User: What chemical problem does this site pose? The target is a GDP-mannose-dependent alpha-(1-6)-phosphatidylinositol monomannoside mannosyltransferase from Flavobacteriales.

Target sequence: MNLSNETKIVGNICSLTKQKDVKTFIDSAKVIIENYNEEIAFVIIGDGVLKDDLKEYSELKGLNDKVYFLGFRDNVDELLPELDVLLITSLTEGLPLSIYEAFASRVPIVSTKAGGISEVVKNNETGFVSEIKDVDDLAKKVILILLNDELRNNIIENAYQLVSTKFDLKNLEENYLNYYKTLNQ

Starting minibinder: MEEKVKKAFKEFYKGLKELRKQGLSPEEFLKKAYKASPPLRRAVYELAAENDDEDVEEIVIIF

In silico complex, binder last:
Amino acid sequence: MNLSNETKIVGNICSLTKQKDVKTFIDSAKVIIENYNEEIAFVIIGDGVLKDDLKEYSELKGLNDKVYFLGFRDNVDELLPELDVLLITSLTEGLPLSIYEAFASRVPIVSTKAGGISEVVKNNETGFVSEIKDVDDLAKKVILILLNDELRNNIIENAYQLVSTKFDLKNLEENYLNYYKTLNQ
Amino acid sequence: MEEKVKKAFKEFYKGLKELRKQGLSPEEFLKKAYKASPPLRRAVYELAAENDDEDVEEIVIIF
């Protein structure tokens, strides 16, 4: 991956499985590239059963030089803060830890309204939320964040304040305990 | 395979409990928790790479 310092980076850190609907991420990337006039790259950090299918899909869309599959990375704590936008296109979610880390790192989020995401990502307040599979709306909101410094700064500051002042660390522990209990049954 | 993921969850949860005891700010807590997540994330992704989506559906929604 050969990127300049001026290149905007839109990415996600997720498993490459049906639930994460990475095809919608790739489709959104194509719309963004067609409507955003500056240098931009898209990174997909993760692995999963759909990896080869998704790489082939990206190639068929003509996106080999813009969409990068970086594989599983142990250093996600170093990579996520380097994103200009965290773009989440999932069909279903719990409440992924990457959302809280993005809030803490002042990385703006554009996401589908999957699962528990709407509990903390509030449209036009702490991020942007689109309908599931709404490629055009997701792309529009990414472009809006990239072009509007005042809006972006308001969004990331609101999200940071939410995680800094109102975040309940005990509830996070309980959520992970509940996931663990689900695995035992 | 599920035993590997269960073990990784247990270790991650244990780590979160210990971090909470340190009196960290929410920002510091989250950064350390996220930094500690790769062993669990790896176990989940390995299960997802070897199995049908239905078999791993409940697990992958946390990452």

Expert: The site mixes greasy helical surfaces with charged side chains and exposed loop backbone, so a binder must cover nonpolar patches without stranding polar groups. All structures and binding effects here are computed from models, not measured. Substitutions are in the binder, and the residues it touches are the target's. The parent sequence is the best design so far.

User: The first trial changes K to Y at position 31 and Y to S at 45. K31 bonds with E101 and S105; Y45 lies against C14, S15, G46, D47 and F72. Would binding remain the same?

Expert: Yes, it is predicted to stay about level, so the parent stays. Y31 hydrogen-bonds to D77 and S45 to the D47 backbone, perhaps offsetting the losses.

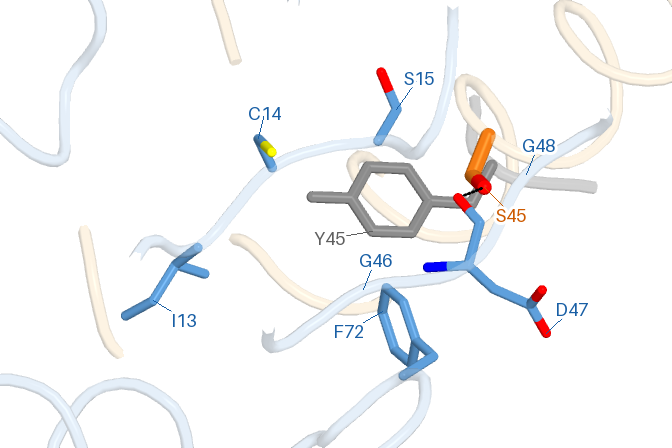
Y to S at position 45 near C14, D47 and F72, with the old side chain gray, the new orange and target residues blue. Each close-up shows one of several predicted models, with close polar atoms joined by dashes; only those that persist from model to model count as bonds in the text.

User: Take P to K at position 38 and E to N at 57, which touch D74 and Q19 respectively. How well does this binder bind?

Expert: Probably less well than the parent. No reliable pose emerges, so contacts cannot explain why.

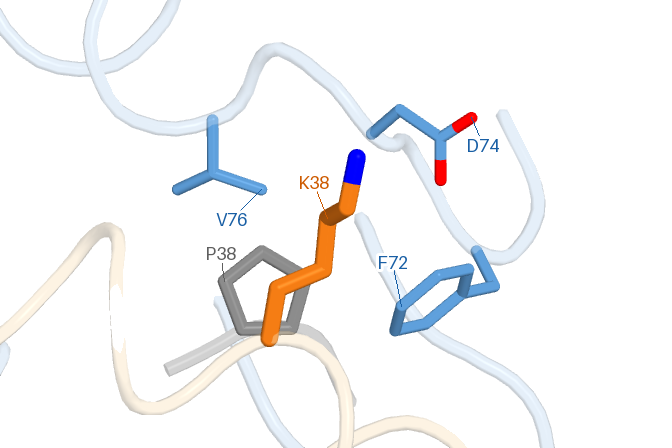
P to K at position 38, near F72, D74 and V76.

User: Does K to Y at position 35, with P to F at 38, damage the interface? K35 rests on D77, P38 on D74.

Expert: Yes, predicted binding suffers, and the pose is uncertain. Both trials replacing P38 lose ground, hinting that its compact ring suits this spot, though neither isolates it.

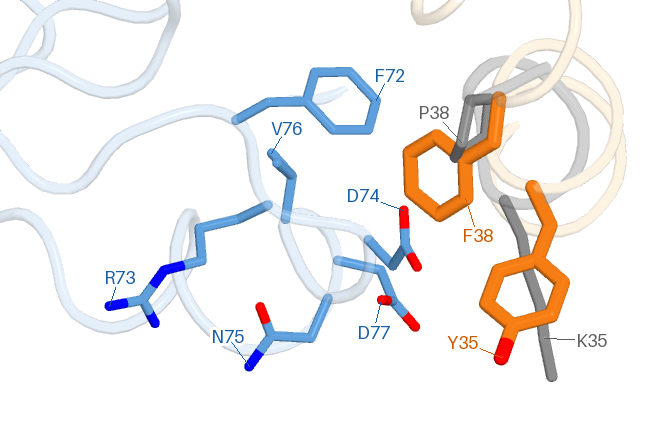
P to F at position 38 and K to Y at 35, near F72, D74 and D77.

User: Does L to K at position 30, with L to F at 40, enhance binding? L30 contacts Y100, V163 and F167; L40 has no steady partner.

Expert: No, predicted binding falls sharply, with no dependable pose. Burying a charge in that nonpolar patch is plausibly costly, though F40 could also disturb the binder's fold.

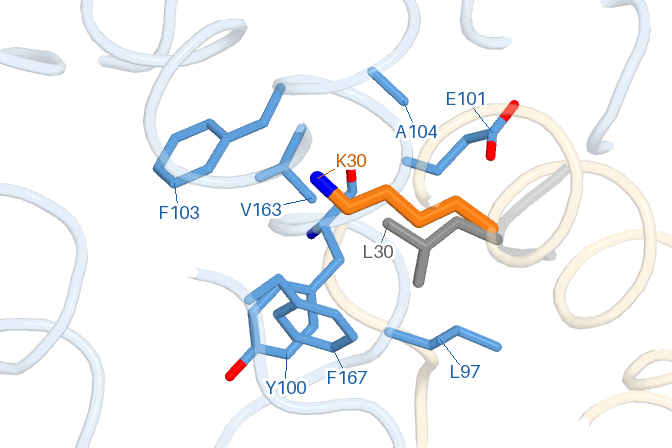
L to K at position 30, overlaid on the parent's pose near Y100, V163 and F167.

User: What is the net effect of P to A at position 26 and N to E at 51? P26 touches S164; N51 grazes V49.

Expert: Essentially none is predicted, so the parent stays. A26 settles against F167 and E51 finds no lasting partner, suggesting both positions are peripheral.

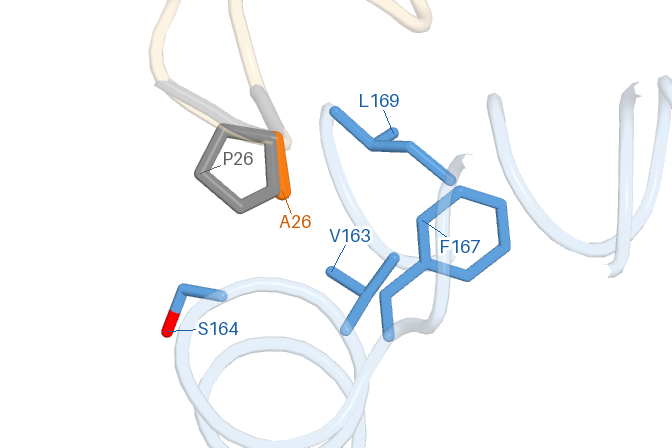
P to A at position 26, near S164 and F167.

User: With E to M at position 58 and F to M at 63, would binding hold? E58 skims T182; the F63 backbone bonds to K20.

Expert: Yes, it is expected to, and the parent is unchanged. M58 still skims T182, while M63 only brushes K20, P96 and Y176. The terminal ring seems dispensable.

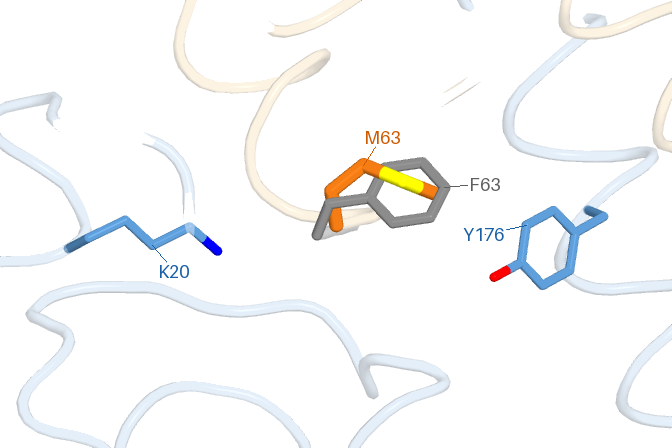
F to M at position 63, near K20 and Y176.

User: F29 lies on L169 and L172, and L30 in the Y100 patch. After F to Y at position 29 and L to V at 30, how well does it bind?

Expert: Probably better, and this becomes the parent. Y29 keeps both leucines and hydrogen-bonds to E173, while V30 retains Y100 and F167. The added bond or the smaller nonpolar side chain could be responsible.

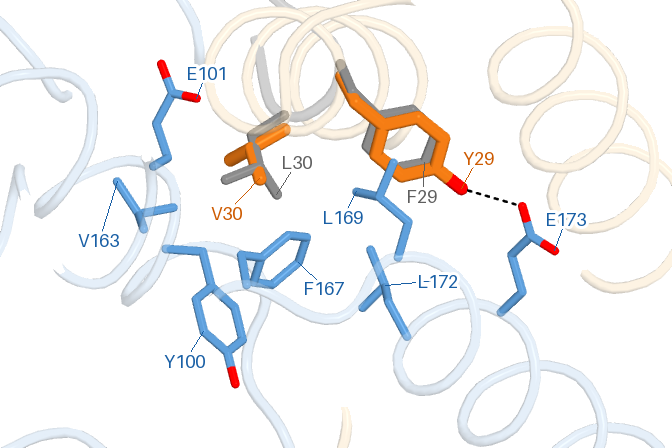
F to Y at position 29 and L to V at 30, near Y100, F167, L169 and E173.

User: Does E to A at position 27, with K to R at 31, harm the interface? E27 hydrogen-bonds to Y160; K31 now touches A104.

Expert: No, binding likely holds, leaving the parent in place. A27 touches Y160 without the bond, and R31 forms a salt bridge with E101. These changes may cancel, or both may matter little.

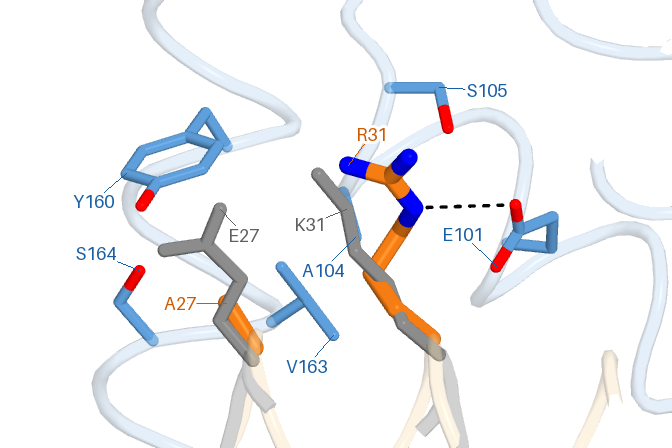
E to A at position 27 and K to R at 31, near E101, A104 and Y160.

User: Does F to S at position 12, with I to E at 61, strengthen binding? F12 covers Y176; I61 touches Q19, T92 and E93 and bonds to G94 through its backbone.

Expert: No, a large drop is predicted, without a trustworthy pose. Serine cannot replace the aromatic packing on Y176, a possible cause, but this trial cannot separate the substitutions.

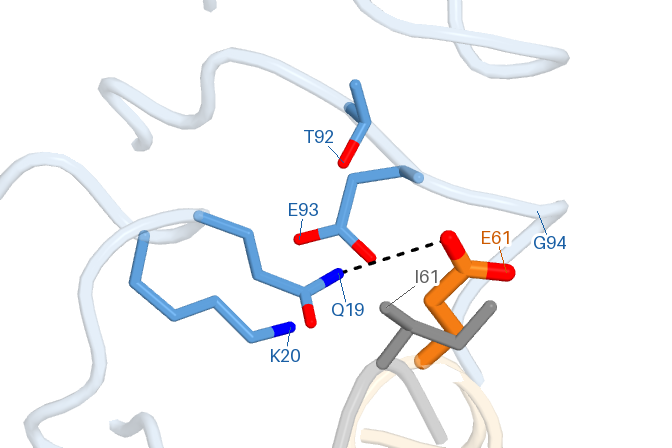
I to E at position 61, near Q19, T92, E93 and G94.

User: What is the net effect of K to F at position 10 and Y to F at 29? K10 rests on Y180; Y29 bonds to E173.

Expert: The models show little difference, so Y29 and K10 stay. F10 still meets Y180, and F29 packs against F167, L169 and L172. The E173 bond appears optional.

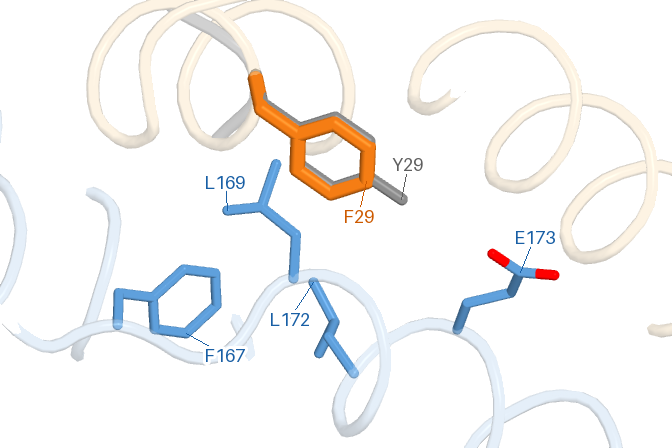
Y to F at position 29, near F167, L169, L172 and E173.

User: Suppose K goes to H at position 31 and Y to F at 34. K31 touches A104; Y34 nestles among V76, D77, L80, L97, S98 and E101. Would binding stay the same?

Expert: No, it is predicted to increase, and both carry forward. H31 hydrogen-bonds to E101 and touches A104 and S105, while F34 keeps the same neighbors. Tyrosine's hydroxyl had already lost its bond to S98, so removing it may avoid burying an unpaired polar group, though H31 could equally contribute.

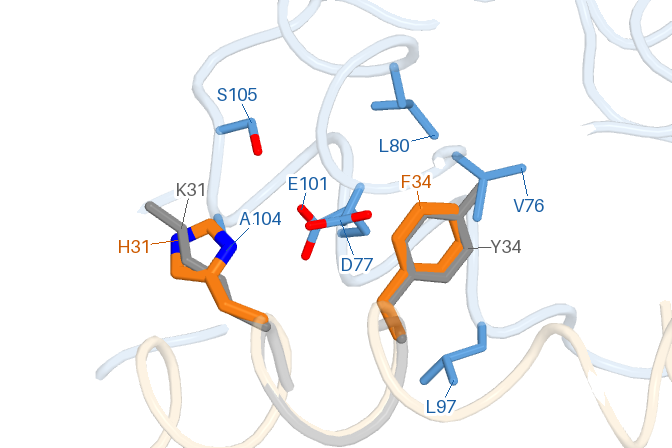
K to H at position 31 and Y to F at 34, near L80, L97, E101 and A104.

User: After E to V at position 27 and I to V at 59, how does it bind? E27 bonds to Y160; I59 touches L183.

Expert: Probably better, giving a new parent. V27 lies against Y160 and S164, and V59 keeps L183. Valine may cover Y160 more fully than alanine, and sheds water more cheaply than glutamate.

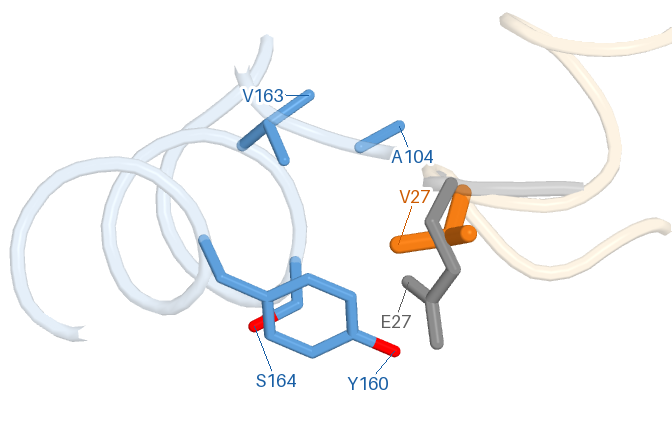
E to V at position 27, near Y160, V163 and S164.

User: Consider E to Y at position 57, V to S at 60 and I to E at 61. E57 touches Q19, V60 touches T17 and Q19, and I61 touches E93 and G94. Is the interface damaged?

Expert: No, binding likely benefits, and all three are kept. Y57 stays on Q19, S60 hydrogen-bonds to Q19, and E61 to T92, with the backbone bond to G94 intact. Polar side chains seem to suit these partners. Since E61 is tolerated here, S12 looks the likelier cause of the earlier drop.

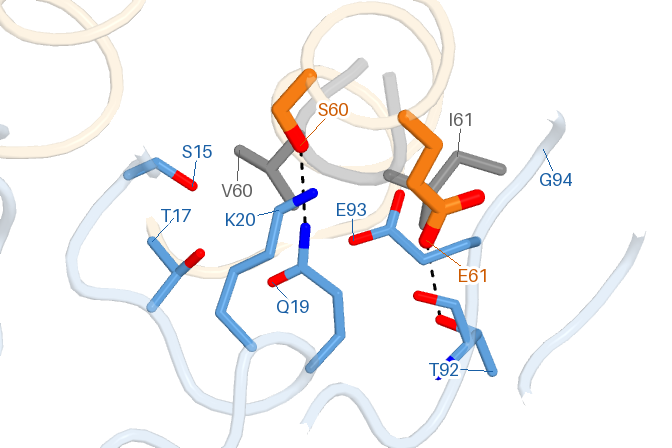
V to S at position 60 and I to E at 61, near Q19, T92 and G94.

User: Does Y to E at position 57, with V to I at 59, enhance binding? Y57 touches Q19; V59 now touches Y179.

Expert: No, predicted binding is about unaltered, so the parent stays. Both partners are retained, and the E57 backbone bonds to Q19. These reversions suggest that the preceding gains owe more to positions 27, 60 and 61.

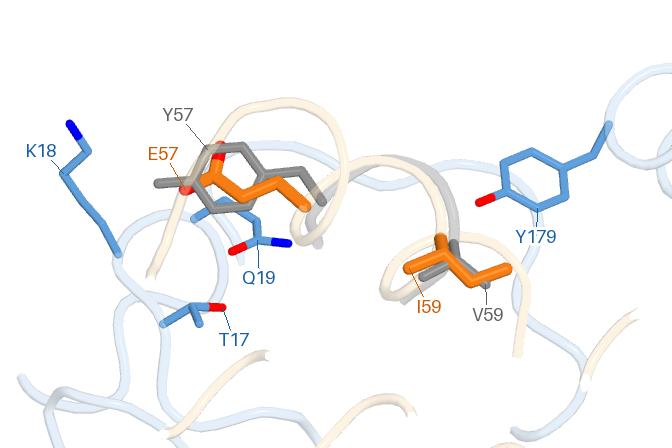
Y to E at position 57 and V to I at 59, near Q19 and Y179.

User: What is the net effect of K to I at position 10, Y to H at 29 and D to Y at 52? K10 touches Y180 and L183, and Y29 touches L169 and E173. D52 meets T17 and V49 and bonds to the K18 backbone.

Expert: A large predicted loss, with no settled pose. Histidine may cover L169 poorly, or tyrosine may crowd the loop where D52 fits; the cause remains unresolved.

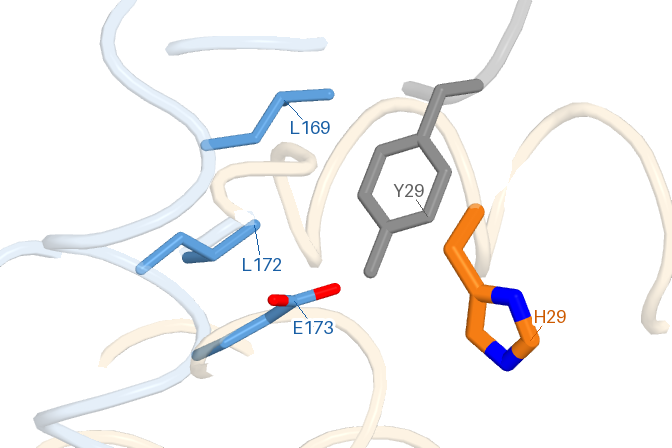
Y to H at position 29, overlaid on the parent's pose near L169, L172 and E173.

User: Which design is best overall?

Expert: The parent that gained Y57, S60 and E61, which also carries V27, Y29, V30, H31, F34 and V59. Its predicted binding is far better than the start's, with a confidently modelled interface.

Final sequence: MEEKVKKAFKEFYKGLKELRKQGLSPVEYVHKAFKASPPLRRAVYELAAENDDEDVYEVSEIF

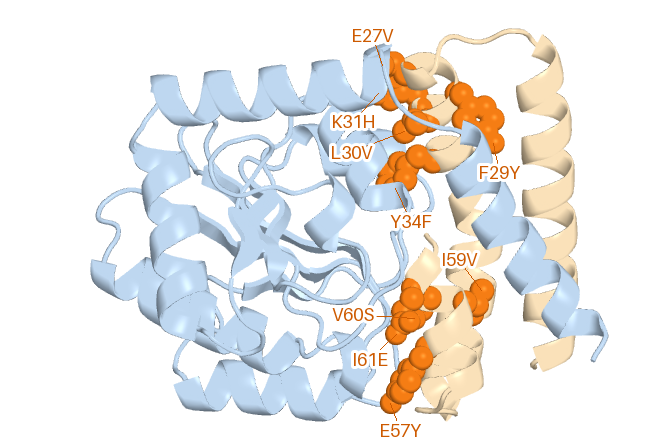
The final complex, target pale blue and binder pale orange, with side chains that differ from the start as orange spheres.

User: What does this target want from a binder?

Expert: The predictions favor a nonpolar core with polar edges. Binder F9, F12 and Y13 cover the target helix bearing Y176 and Y180. Binder F34 sits against L80 and L97, valines at 27 and 30 meet Y160 and Y100, and F or Y at 29 covers L169. Around these, binder H31, S60 and E61 hydrogen-bond to target E101, Q19 and T92.

Binder positions 26, 57 and 59 look more forgiving. The predictions argue against lysine at 30, serine at 12, replacing P38, and combining H29 with I10 and Y52, although each warning rests on substitutions made together.